# A minibinder for a YD repeat-containing protein

A binder at this site has to cover nonpolar side chains on a group of strands while accommodating the charges and exposed loop backbone around them. The target is a YD repeat-containing protein from Pseudomonadota, possibly a single domain of it. All structures and binding changes here are computed, not measured.

Target sequence: MSPRFFLSYTGVRLPLQLVEELPEATLRNRNTWFRAEYDAQGALIRVEKIVYGEVEMTHRYTYDSELRLQEAIVTFADEEPQIMRFSEASA

Starting binder: QPFSKEEALIKLRILLSLNSDPNGELVISEEQMQEIIKYFAERNEEAYEILEEIFEENFGKEHFQ

In silico complex, binder last:
Amino acid sequence: MSPRFFLSYTGVRLPLQLVEELPEATLRNRNTWFRAEYDAQGALIRVEKIVYGEVEMTHRYTYDSELRLQEAIVTFADEEPQIMRFSEASA
Amino acid sequence: QPFSKEEALIKLRILLSLNSDPNGELVISEEQMQEIIKYFAERNEEAYEILEEIFEENFGKEHFQ
């Protein structure tokens, strides 16, 4: 599965809504971008914010059978992962 | 829907980190910052108060609404 790259995000909720998709060839002209991976259903399952070639933050998303966000694992750089679980009313 | 303290602090850190430049300085439009503040105002008072201080530092007290 090929990753996709984005310049930015929008909104305030998880999963992130990534915007301004970038061709991979243009990444060398930038110091900051998002690298995204999607599952076969098109749901965002992993995103990394990359700054000066290093991963500053990683999100991994798990969804329930109705495609609602169930869990986000957020890792800042080399810190311990933070786990957030969601009910039907929170996201 | 209120956030627990732990959830609020994680979400706050995520949103601030998403809007920081490579030097770690906050780079965010007033409009986007107000949207974040509004989001937390309904969900967690502690995160809301932190965000108010950050807003005043970046945009001045006269701009906070």

Binder helix 1 lies against the strands, and helix 2 meets the target loop around V12. Each candidate is made from the parent, the best design so far, and replaces it only when predicted to bind better.

## Helix 1 on the strands, helix 2 at the loop

Per the model, L18→D probably lowers affinity sharply. In helix 1, L18 nestles among target Y9, L16, F34 and M57. The aspartate variant cannot be placed reliably, plausibly because burying a charge among these largely nonpolar residues is costly.

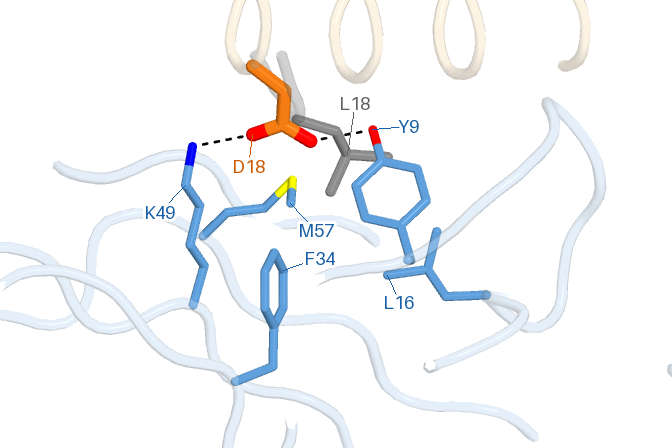
L18→D, with the old side chain gray, the new one orange, and target Y9, L16, F34, K49 and M57 blue. Here and below, any dashes link polar atoms that lie close in one sampled model; a bond that most other predictions lack is treated as absent in the text.

The Y39→F candidate is scored against the parent, and its predicted binding is about equivalent. This helix 2 ring still rests against target V12 and R13 but loses its hydrogen bond to the target's A91 backbone. The hydroxyl appears dispensable.

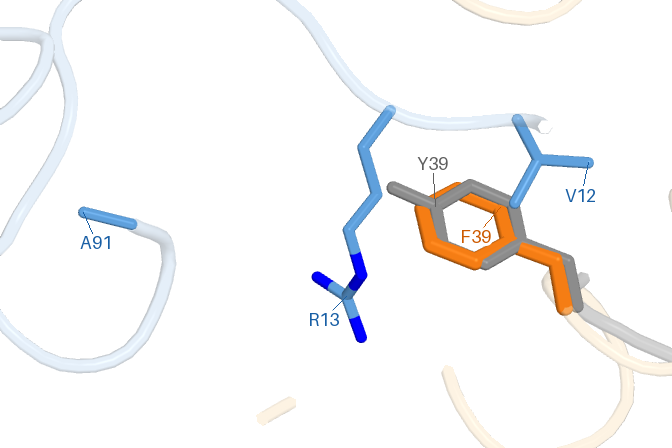
Y39→F beside target V12, R13 and A91.

Against the parent, the candidate with E7→D, I14→L and L18→W loses heavily on predicted affinity. Along the parent's helix 1, E7 grazes target R85 and I14 meets target M57 and V74. The variant has no dependable pose. Tryptophan may overfill the L18 pocket, but the swaps cannot be separated.

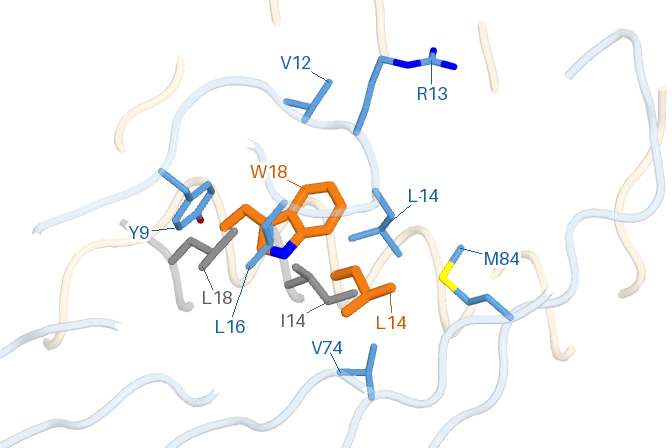
L18→W and I14→L among target residues including Y9, L16, V74 and M84.

After Y39→A, the binder is expected to bind far more loosely. Its placement becomes uncertain. Since phenylalanine is tolerated here, the likely cost is removal of the ring that covers target V12 and R13.

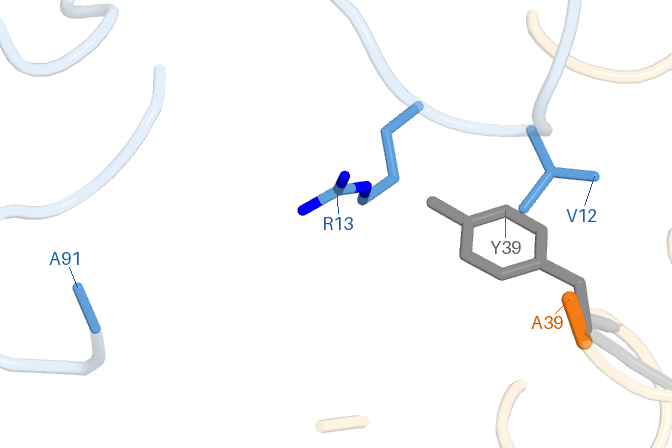
Y39→A with target V12, R13 and A91.

The model suggests that I14→F greatly lowers affinity. Isoleucine fits against target M57 and V74, and the larger, rigid ring may hold helix 1 off the strands, though there is no trustworthy pose to confirm this.

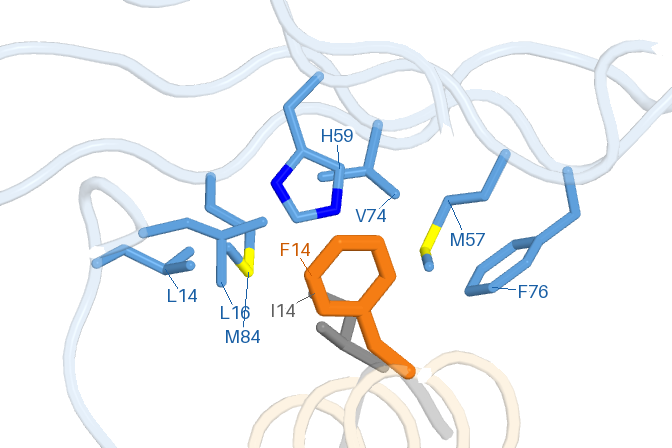
I14→F laid onto the parent's pose, near target residues including M57, V74 and F76.

With K11→R and L18→F together, computed binding is judged worse. In helix 1, R11 keeps the contact with target M84, while its hydrogen bond moves from the target backbone at A91 to S90. F18 retains leucine's neighbors and adds target H59, and binder L15 now reaches target Y9. The added contacts do not explain the loss, and either swap could be responsible.

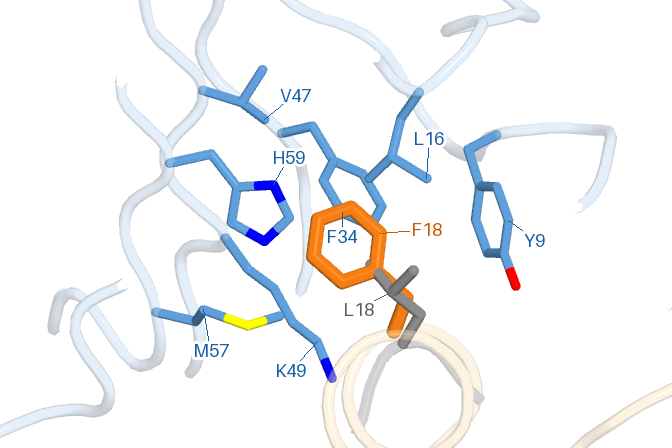
L18→F among target residues including Y9, L16, F34, M57 and H59.

The N19→Q candidate loses to the parent by a wide margin on modelled affinity. At the end of helix 1, N19 lies against target Y9 and hydrogen bonds to it. Glutamine yields no reliable complex, perhaps because its extra methylene carries the amide out of position.

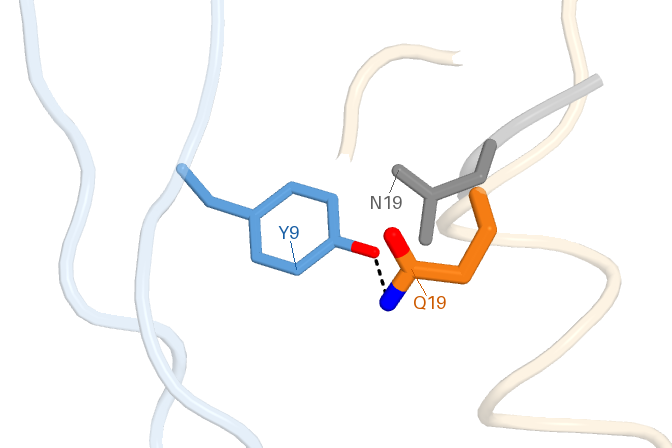
N19→Q beside target Y9.

## Helix 1 near target M84

After I10→L, the binder is predicted to bind tighter. L10 keeps isoleucine's contacts with target Q82 and M84 and also reaches F76, while binder K11 gains a hydrogen bond to the target's V12 backbone. Moving the branch outward may improve the nonpolar fit, and leucine generally suits helices. This candidate becomes the parent.

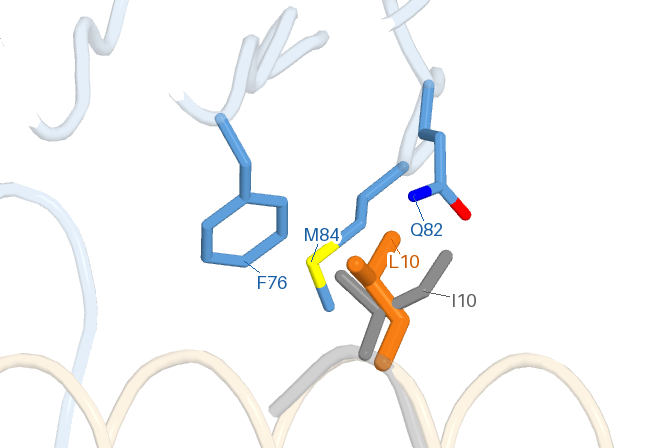
I10→L with target F76, Q82 and M84.

Per the model, K11→Y probably leaves affinity about unchanged. Tyrosine keeps lysine's contacts, touches target L14 and hydrogen bonds to its backbone. Binder F3 also reaches target M84, but L10 loses target F76. The gains and loss may cancel, and K11 stays.

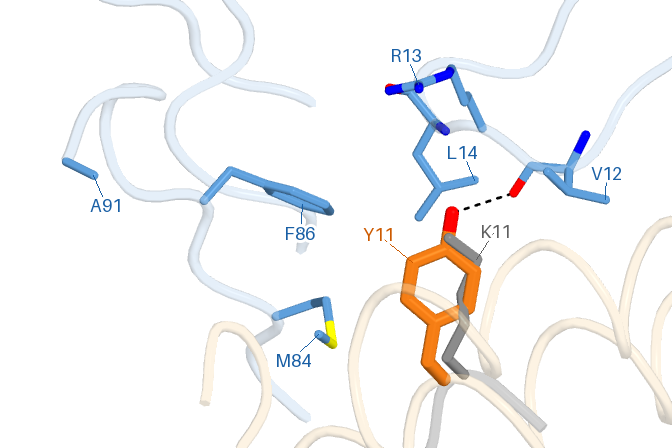
K11→Y near target residues including V12, L14 and M84.

The candidate pairing K11→Q with N19→H is judged far worse in predicted binding. In the parent, these positions hydrogen bond to the target's V12 backbone and to Y9, respectively, whereas the variant has no convincing placement. The N19→Q result casts suspicion on position 19, without clearing the other swap.

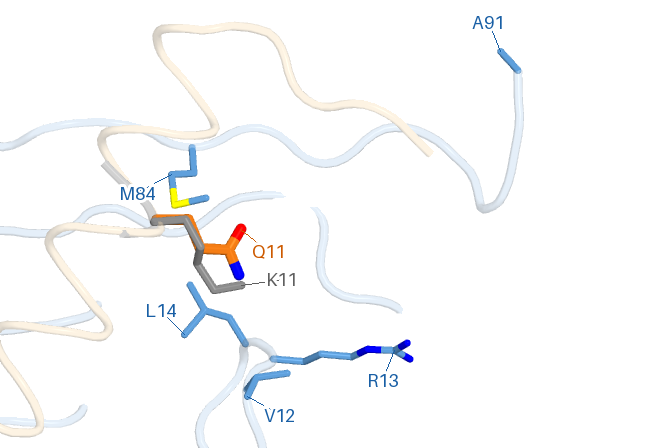
K11→Q near target residues including V12, L14 and M84.

## Helix 2 and the binder's tail

Against the parent, Y39→I loses heavily on computed affinity. The model cannot settle where this variant sits. Hydrophobicity alone seems insufficient: a short, branched side chain probably cannot cover the target's V12 loop as a flat ring does.

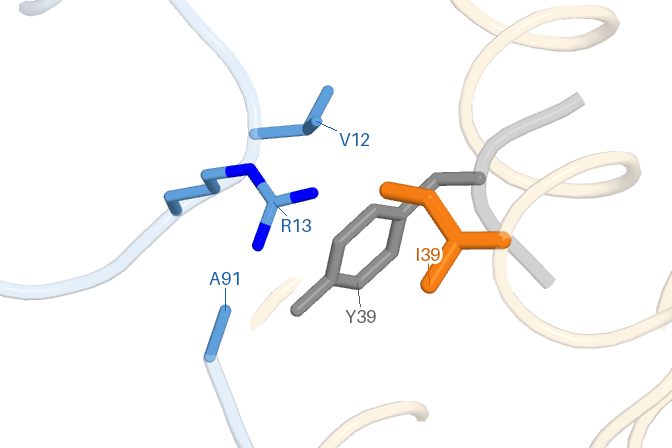
Y39→I beside target V12, R13 and A91.

After F64→K, the binder is expected to bind much as before. Neither residue makes lasting contact with the target from this terminal loop, which may explain why so large a chemical change matters so little. F64 stays.

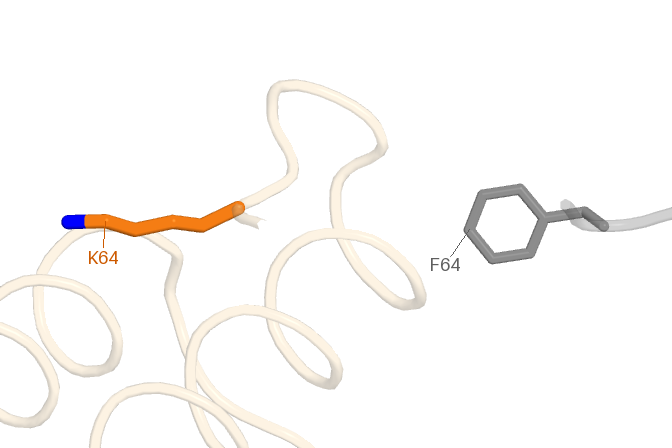
F64→K, with the parent laid onto the new pose and no target residue close enough to draw.

## Around target K49 and E79

The model indicates that S20→D probably lowers affinity. In the loop after helix 1, both residues hydrogen bond to target K49 through their own backbone, and aspartate gains no salt bridge to it. Binder K11 loses its bond to the target's V12 backbone, which may contribute.

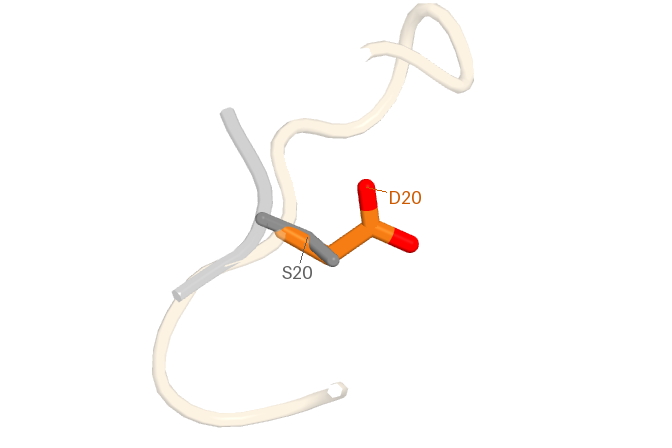
S20→D, with no target residue close enough to draw.

The candidate with S17→E and S20→R is scored against the parent, and its predicted binding is better. Both positions keep their backbone hydrogen bonds to target K49. On helix 1, E17 lies against target F76 where serine met M57, and binder Y39 loses its bond to the target's A91 backbone. Glutamate's longer side chain may help cover F76, but neither swap is tested alone. Both carry forward.

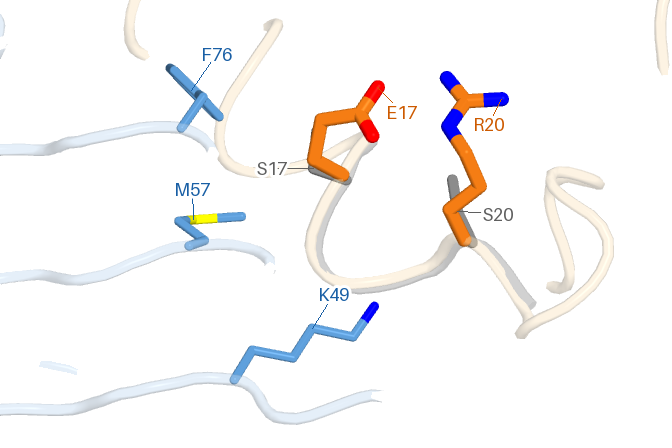
S17→E and S20→R with target K49, M57 and F76.

Against this parent, binder R13→W loses on predicted affinity. From helix 1, arginine leans on target F76 and forms a salt bridge with E79. Tryptophan touches both but cannot pair with the charge, and binder L10 loses contact with F76. Either loss could account for the result.

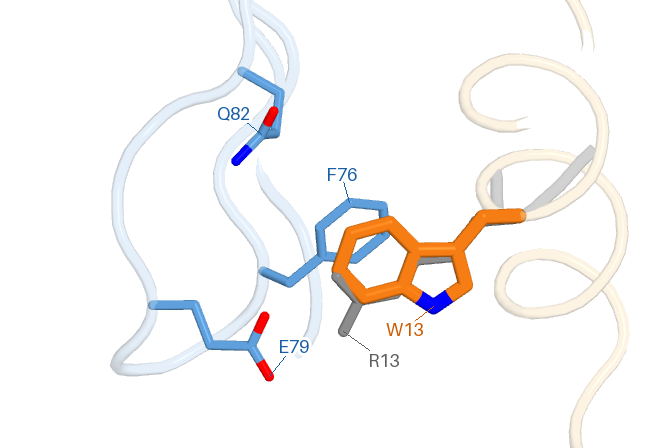
Binder R13→W beside target F76, E79 and Q82.

## Around target Y9 and its loop

After L18→W and R43→E, the binder is predicted to bind far more loosely. In the parent, R43 on helix 2 sits near the similarly charged target R13, so glutamate could in principle ease repulsion. No credible pose emerges, however. Tryptophan may crowd the pocket by target Y9 and F34, and the effect of the charge reversal alone remains unknown.

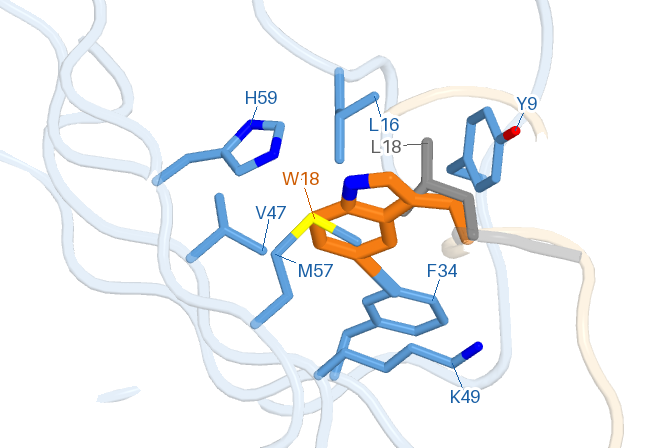
L18→W among target residues including Y9, L16, F34 and M57.

Per the model, combining F3→M, Q32→H and Y39→F probably boosts affinity. On helix 2, H32 keeps the hydrogen bond to the target's G11 backbone and rests against Y9, to which glutamine was hydrogen bonded. F39 still covers target V12. In the binder's opening loop, F3 touches target S90, whereas M3 only brushes M84. Ring contact with Y9 is a plausible benefit, and Y39→F was neutral in an earlier parent, but no swap can take sole credit. All three are kept.

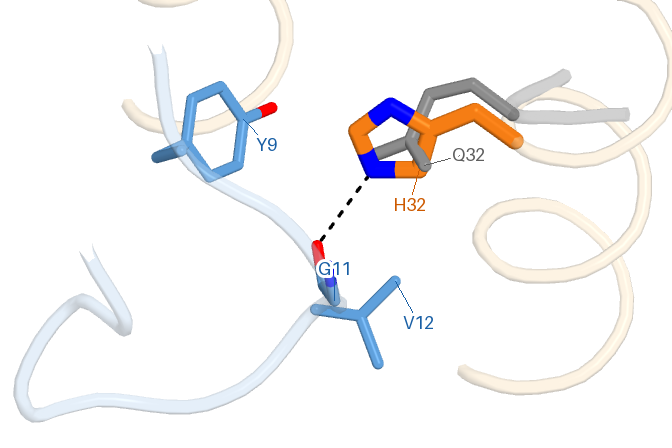
Q32→H with target Y9, G11 and V12.

## The whole interface

The best design carries F3→M, I10→L, S17→E, S20→R, Q32→H and Y39→F. It is predicted to bind far better than the starting binder, and its interface is modelled with confidence.

Final binder: QPMSKEEALLKLRILLELNRDPNGELVISEEHMQEIIKFFAERNEEAYEILEEIFEENFGKEHFQ

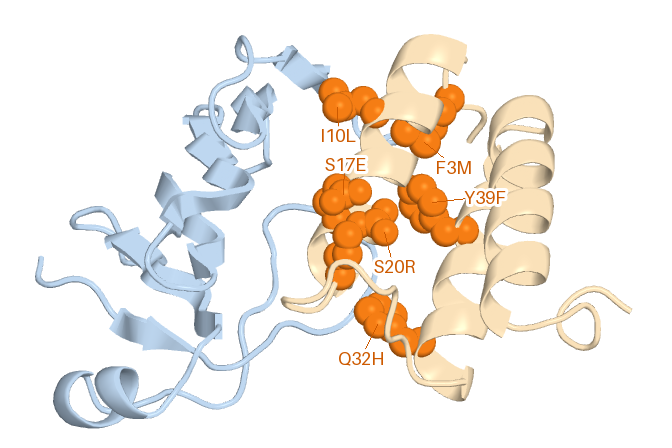
The final complex, with the target pale blue, the binder pale orange and side chains that differ from the start as orange spheres.

The predictions favor aliphatic side chains of closely matched size along binder helix 1: L10 against target F76, Q82 and M84, I14 against V74, and L18 among Y9, L16, F34 and M57. Around them, they favor binder R13 paired with target E79 and the short amide of binder N19 at target Y9. Binder E17 and R20 are favored as a pair, with target K49 held by the binder's backbone.

On helix 2, the model prefers an aromatic ring at position 39 over target V12, with or without a hydroxyl, and its best design sets H32 against target Y9. Binder position 11 tolerates tyrosine, and 64 tolerates lysine. The predictions argue against aspartate at 18 or 20, bulky rings at 13, 14 and probably 18, a longer amide at 19, and small or branched aliphatic side chains at 39.